# Mutating a nanobody against uroporphyrinogen III synthase HEM4

The target is uroporphyrinogen III synthase HEM4 from Alphaproteobacteria.

Target sequence: MNRKGLSLLMTRPLSAAQRFVDLLPSEMCRELPIIYSPLMEIAPLQGLIDLGGIDAVIFTSGEGVRVASAAQPLRLRAYCVGERTASAACEAGWSAQFVGDTADTLVEALLASRPSGKLLHLHGEYTRGAVAERLSEGGVSCSGQAIYRQALCPLSAEAEAALTAQIPLIVPLFSPRTAAHFDSLCPEKAHLSLIAMSDAVAEAMPRLQSRVRHVSKFPTAEAMAELVCDVAAALLRVETKPPED

Starting nanobody, numbered sequentially along the chain: QVKLEESGGGSVQTGGSLRLTCAASGRTYMINTMGWFRQAPGKEREFVSGINLIDDRTGYADSVKGRFTISRDNAKNTVDLQMNSLKPEDTAIYYCAASRLPELSRSPEKYEYWGQGTQVTVSS

Predicted structure:
Amino acid sequence: MNRKGLSLLMTRPLSAAQRFVDLLPSEMCRELPIIYSPLMEIAPLQGLIDLGGIDAVIFTSGEGVRVASAAQPLRLRAYCVGERTASAACEAGWSAQFVGDTADTLVEALLASRPSGKLLHLHGEYTRGAVAERLSEGGVSCSGQAIYRQALCPLSAEAEAALTAQIPLIVPLFSPRTAAHFDSLCPEKAHLSLIAMSDAVAEAMPRLQSRVRHVSKFPTAEAMAELVCDVAAALLRVETKPPED
Amino acid sequence: QVKLEESGGGSVQTGGSLRLTCAASGRTYMINTMGWFRQAPGKEREFVSGINLIDDRTGYADSVKGRFTISRDNAKNTVDLQMNSLKPEDTAIYYCAASRLPELSRSPEKYEYWGQGTQVTVSS
Repeated sequence: MNRKGLSLLMTRPLSAAQRFVDLLPSEMCRELPIIYSPLMEIAPLQGLIDLGGIDAVIFTSGEGVRVASAAQPLRLRAYCVGERTASAACEAGWSAQFVGDTADTLVEALLASRPSGKLLHLHGEYTRGAVAERLSEGGVSCSGQAIYRQALCPLSAEAEAALTAQIPLIVPLFSPRTAAHFDSLCPEKAHLSLIAMSDAVAEAMPRLQSRVRHVSKFPTAEAMAELVCDVAAALLRVETKPPED
Repeated sequence: QVKLEESGGGSVQTGGSLRLTCAASGRTYMINTMGWFRQAPGKEREFVSGINLIDDRTGYADSVKGRFTISRDNAKNTVDLQMNSLKPEDTAIYYCAASRLPELSRSPEKYEYWGQGTQVTVSS
């Protein structure tokens, strides 16, 4: 336990938060207590995922892969947006193909290739790119099905207590939606060192705008981890006065 | 990365048949086209046949149409080249190639991954 009472507050879904913490040096993890408070969770929707009559699926996120894989045993050809999505689909037993880095690139590739048969885009409740509509208008039969939602979560009991007690907290924020939710939940007098993955993330927090802010130069987990380490090192070197009432 | 390994080469008399197999391993989800090229001594590497892994469309060089058939097995991550009615002119080192591009190309420079090659010899 460090003498400053400094802690790291992680608001990503638990598995992603743990992966991020694994990027930090072991010495830091020993000295810096970590409070987990996922502000979003992935919840499967109740609808049946029936792949009868479907020749291939489209995944635009790893969440879709995990939900579809858990919900039913069939493994089809899967056209994937992003290398991580394709890798996840392959590991789950799908005949995965990386077709593009974005939904736009995937749609362009499939319209050029013109695969036969019926495609099904398995996605979250909120999806962008109109993938199924654009493919169908271009003559590639495709429908869409929402199979999961991203649900906002309250602060964990531990996080709420730490924020209210004004424990000094480093808070890395990775997405505008999570940042906006944190902004709405955070007590006004919390003792924070906020680290934003991008300007868009920082701008999502209008109530916390006047607080000390650090914005990562690169939108990567590695750049965020380096910045967390730098901020923690600086705060642990400086003697911190107790909060005054 | 992607690794490609050819098998099935060898020697055969004119009119004979051989079946080449290319097995892909590693990050195979990154490839969208696969094909066969060949190189005879003193000549440039030339396109033989290819398959688009997205829609299974195939392509053939004019010199092999009707004699060679390319096919794939999704479950085994393999692509086969069935070579029938072989001629001495088919003698070459045959290379398996793969590309991340979603469209077949006859140009070797469009392929990122290559096997070590397998010798096919057709005697008179």

All the structures and binding outcomes here were computed, and none was measured.

## Asp55Tyr

Asp55, in the binder's CDR2, rested against Pro115 in a target loop. Introducing Asp55Tyr into the starting design, the first template, sharply lowered its predicted affinity. The mutant could not be placed reliably on the target, perhaps because the spot had too little room for an aromatic ring.

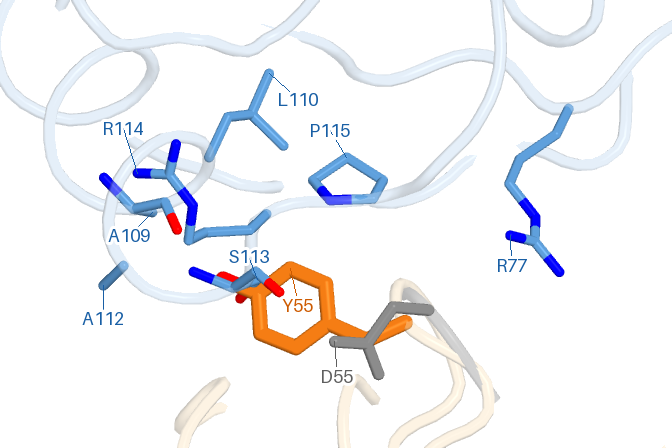
Asp55Tyr overlaid on the template's pose near target Ser113 and Pro115, with the old side chain gray, the new one orange and target residues blue. Here and below, any dashes link polar atoms that lie close in one sampled model; only those that persist from model to model count as bonds in the text.

## Asn32Ser

Asn32 in CDR1 hydrogen-bonded to target Gln97 and the backbone of Phe98. With Asn32Ser, predicted binding held about steady. The shorter serine only grazed Gln97, and binder Ile54 and Pro102 lost their packing on target Ser113 and Ala109, respectively. Asn32's hydrogen bonds were apparently dispensable, though the template kept them.

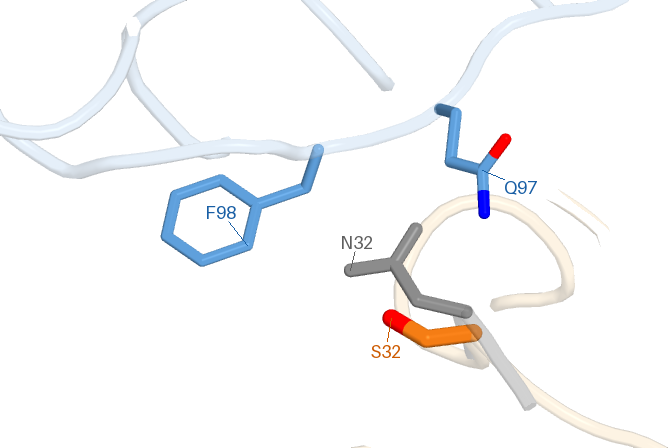
Asn32Ser beside target Gln97 and Phe98.

## Arg100Leu

Arg100 in CDR3 just brushed target Phe98. Swapped into the template, Arg100Leu did little to modelled binding and was set aside. Leucine found no lasting partner. Elsewhere, binder Asn74 gained a backbone hydrogen bond with target Ser95, while Ile54 and Pro102 again lost packing. Hydrophobicity alone seemed to offer nothing here.

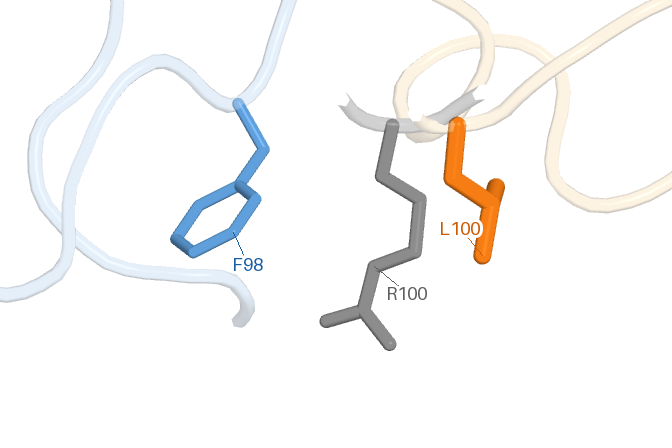
Arg100Leu near target Phe98.

## Asp55Thr

This mutation put a small, neutral side chain where Asp55 leaned on target Pro115. Introducing Asp55Thr left predicted affinity about the same, so aspartate stayed. Threonine touched both Ser113 and Pro115, while its binder neighbor Ile54 lost contact with Ser113. The position evidently could do without a negative charge.

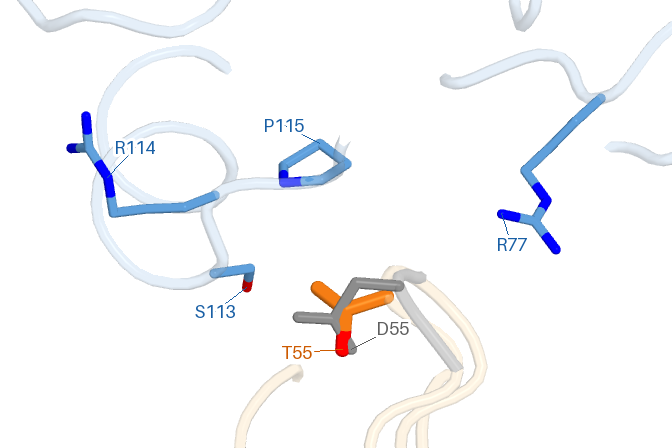
Asp55Thr with target Arg77, Ser113, Arg114 and Pro115.

## Arg100Asn

Binder Arg100, still only skimming target Phe98, was next exchanged for a short amide. With Arg100Asn, predicted binding improved, and the mutant became the template. Asparagine packed against Phe98 and hydrogen-bonded to its backbone, while binder Ile54 picked up contact with target Pro115. The amide probably suited the exposed backbone of this strand, which leucine's side chain had no way to hydrogen-bond to.

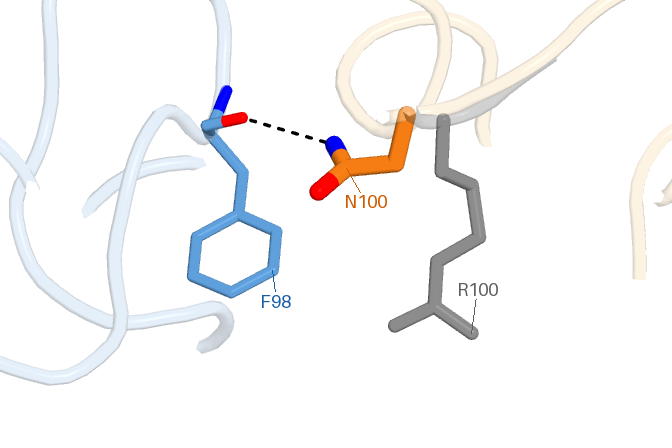
Arg100Asn next to target Phe98.

## Arg27Glu

Arg27 in CDR1 formed a salt bridge with Glu83 on a target helix. Swapped into the template, Arg27Glu severely impaired modelled binding. No dependable pose emerged. Reversing the charge likely turned an attraction into a repulsion between two carboxylates.

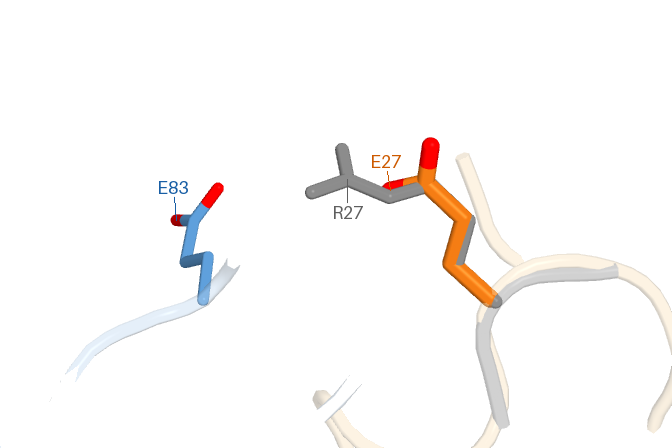
Arg27Glu overlaid on the template's pose, facing target Glu83.

## Leu53Thr

Leu53 in CDR2 made only glancing contact with target Arg77 and Gln97. Introducing Leu53Thr cut predicted affinity drastically. The mutant's placement was uncertain, and such light contacts did not explain so large a loss. Leucine may have supported the shape of CDR2 in a way that the smaller, polar threonine could not.

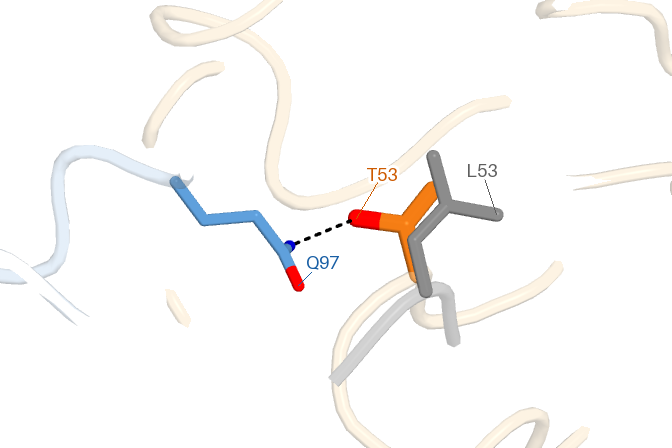
Leu53Thr near target Gln97.

## Tyr29Ile

Tyr29 in CDR1 lay against Ala86, Ser87 and Cys90 on a target helix and Ala96 on a strand, and its backbone hydrogen-bonded to that of Phe98. With Tyr29Ile, predicted binding weakened greatly. No convincing complex formed in the model. Isoleucine is hydrophobic, but it probably lacked the reach and flat face to cover this patch.

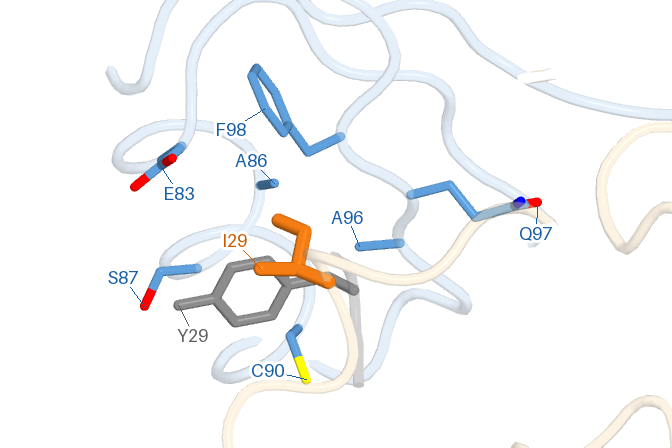
Tyr29Ile overlaid on the template's pose among target Ala86, Ser87, Cys90, Ala96 and Phe98.

## Pro102Val

Pro102 in CDR3 sat against Ala109 on another target helix and made a backbone hydrogen bond with Ser113. Swapped into the template, Pro102Val boosted modelled binding and was carried forward alongside Arg100Asn. Valine kept the same contacts, so they did not account for the gain. Removing proline's ring may have let the loop settle more comfortably while preserving a small hydrophobic surface.

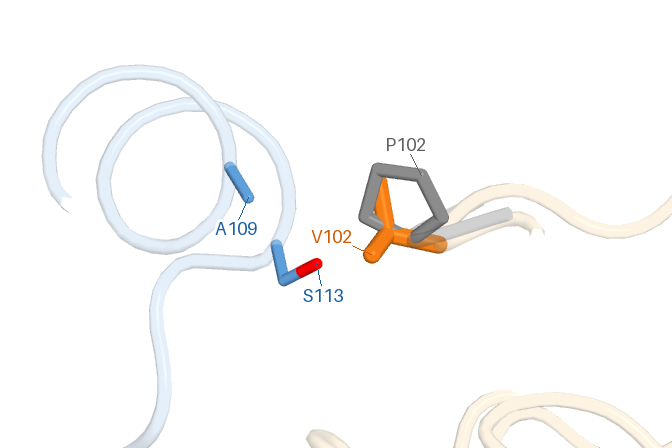
Pro102Val beside target Ala109 and Ser113.

## Tyr29Asp

Here an acid replaced the binder tyrosine spanning target Ala86, Ser87, Cys90 and Ala96. Introducing Tyr29Asp steeply reduced predicted affinity. The mutant had no trustworthy pose. Aspartate gave up the ring and would have brought a negative charge to a largely nonpolar patch near target Glu83.

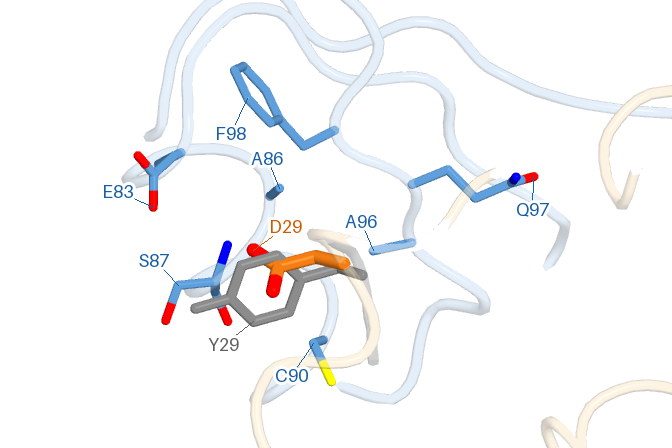
Tyr29Asp overlaid on the template's pose near target Glu83, Ala86, Ser87 and Cys90.

## Tyr29Gln

Glutamine offered a longer, uncharged replacement for binder Tyr29 against the same helix and strand. With Tyr29Gln, predicted binding fell a long way. Again the nanobody could not be positioned with confidence, suggesting that a flexible polar chain was no substitute for a broad ring.

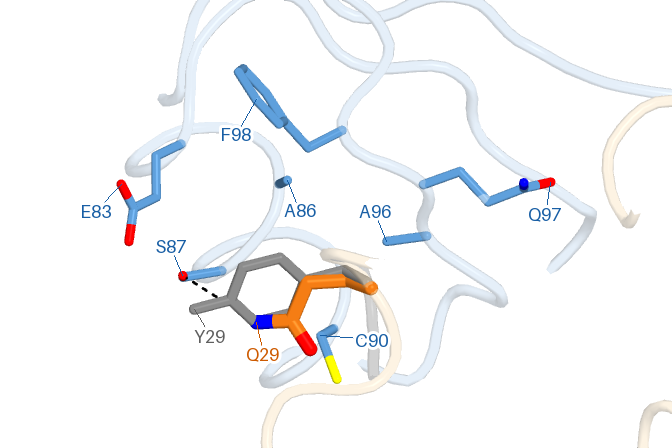
Tyr29Gln among target Ala86, Ser87, Cys90, Ala96 and Phe98.

## Tyr29Trp

This mutation enlarged the binder's ring where Tyr29 met target Ala86, Ser87, Cys90 and Ala96. Swapped into the template, Tyr29Trp impaired modelled binding, though less than the earlier replacements at this position. Tryptophan preserved tyrosine's packing and the backbone bond with Phe98. However, backbone hydrogen bonds disappeared between binder Leu53 and target Arg77, and between binder Val102 and target Ser113. The larger ring may have fitted locally while nudging the other loops out of place.

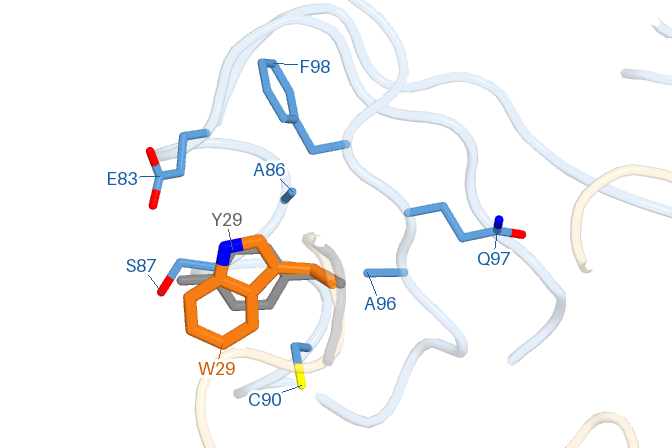
Tyr29Trp with target Glu83, Ala86, Ser87, Cys90 and Ala96.

## Tyr29Val

Valine put a small, branched side chain where binder Tyr29 bridged the target's helix and strand. Introducing Tyr29Val lowered predicted affinity dramatically, so tyrosine stayed. As with isoleucine, no credible pose was found, consistent with the patch needing an aromatic surface more than hydrophobicity alone.

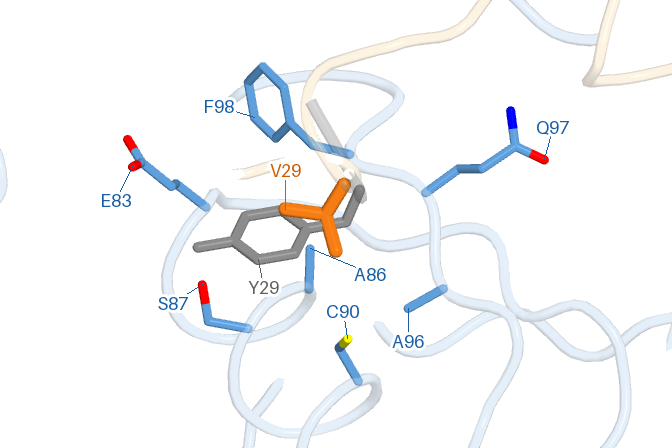
Tyr29Val near target Ala86, Ser87, Cys90 and Ala96.

## Asp55Asn

By now, binder Asp55 rested against target Ser113, at the end of a helix. With Asp55Asn, predicted binding improved, and the mutation joined Arg100Asn and Pro102Val in the template. Asparagine kept that contact and added a hydrogen bond to Ser113's backbone. Binder Asn74 also gained a hydrogen bond to target Ser95, while Val102 lost its bond with Ser113.

Helix ends often expose backbone carbonyls, to which an amide can donate a hydrogen bond and a carboxylate cannot. Asparagine probably combined a compact size, unlike tyrosine, with a donor better placed than threonine's.

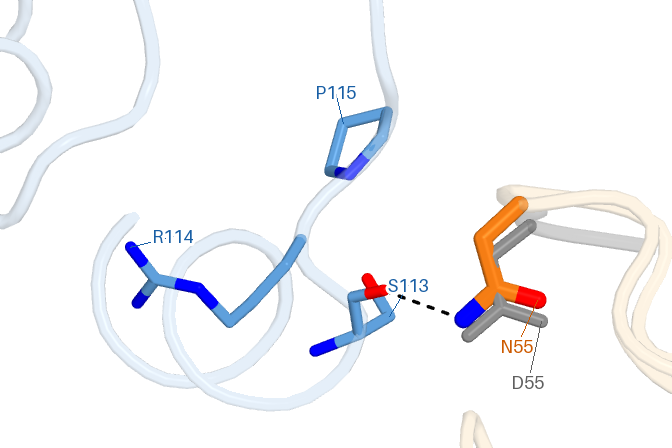
Asp55Asn beside target Ser113, Arg114 and Pro115.

## Arg57Asn

Arg57 in CDR2 had hydrogen-bonded to the backbone of target Ser113 in the starting design, but had no persistent contact in this template. Swapped in, Arg57Asn made little difference to modelled binding and was not kept. Asparagine found no partner either, and the bond between binder Asn74 and target Ser95 disappeared. Position 57 seemed peripheral at this stage.

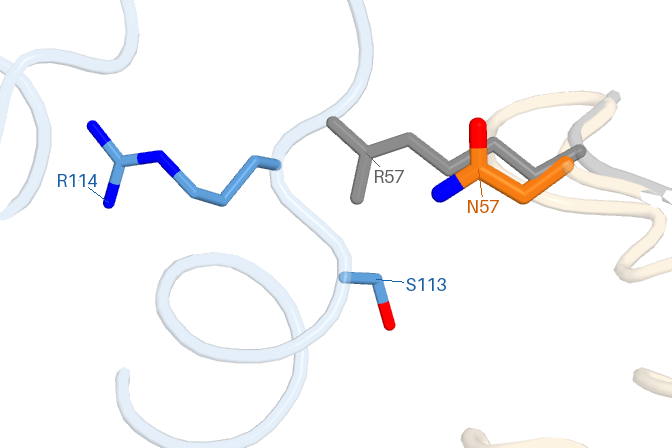
Arg57Asn near target Ser113 and Arg114.

## Glu103Leu

Glu103 in CDR3 lightly touched target Ala112. Introducing Glu103Leu kept predicted affinity roughly level, and the template was unchanged. Leucine packed against Ala112 and Ser113, while binder Asn74 lost its hydrogen bond to target Ser95. The extra packing may have been too modest to matter, or offset by that loss.

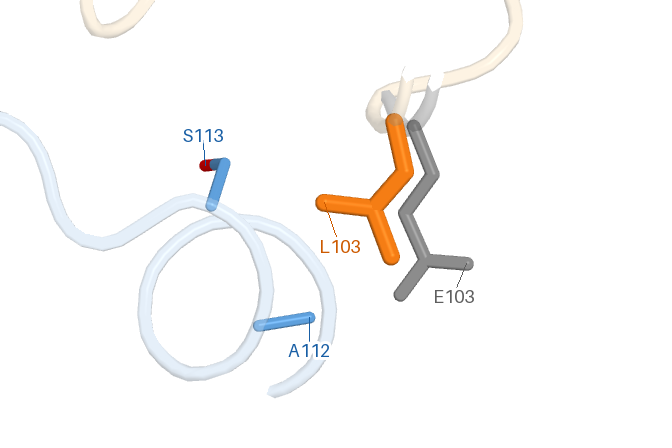
Glu103Leu beside target Ala112 and Ser113.

## The final design

The best design carried Asp55Asn, Arg100Asn and Pro102Val. It was predicted to bind far better than the starting nanobody, with a confidently modelled interface.

Final sequence: QVKLEESGGGSVQTGGSLRLTCAASGRTYMINTMGWFRQAPGKEREFVSGINLINDRTGYADSVKGRFTISRDNAKNTVDLQMNSLKPEDTAIYYCAASNLVELSRSPEKYEYWGQGTQVTVSS

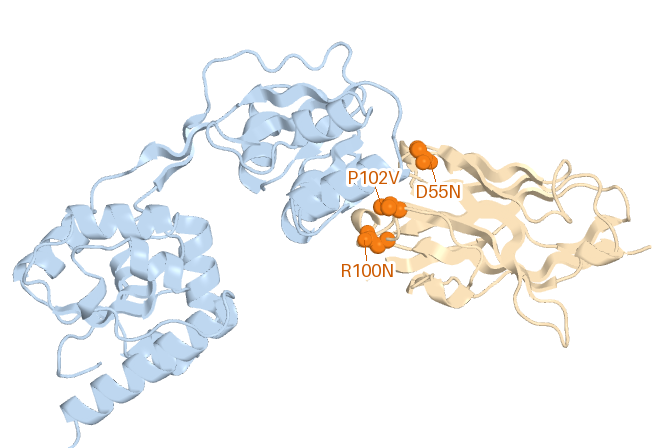
The final complex, with the target pale blue, the binder pale orange and the side chains that differ from the start as orange spheres.

## What this target wants from a binder

In CDR1, the predictions favor tyrosine at binder position 29, covering target Ala86, Ser87, Cys90 and Ala96 while its backbone pairs with Phe98. They also favor a positive residue at 27, opposite target Glu83.

Short amides that reach the target's backbone are preferred at binder positions 55 and 100, facing Ser113 and Phe98, respectively. At 102, the models favor valine over proline against target Ala109, and at 53 they favor leucine over threonine despite its light contact.

Binder Met30 against target Glu83 and Phe98, Ile54 against Tyr79, Ser113 and Pro115, and Asp56 in a salt bridge with Arg77 also supported the modelled interface, but were never mutated. Positions 32, 57 and 103 each tolerated the one substitution tried.

The predictions argue against an acid at binder position 27, a bulky ring at 55 and any non-aromatic residue at 29, where even tryptophan fell short of tyrosine.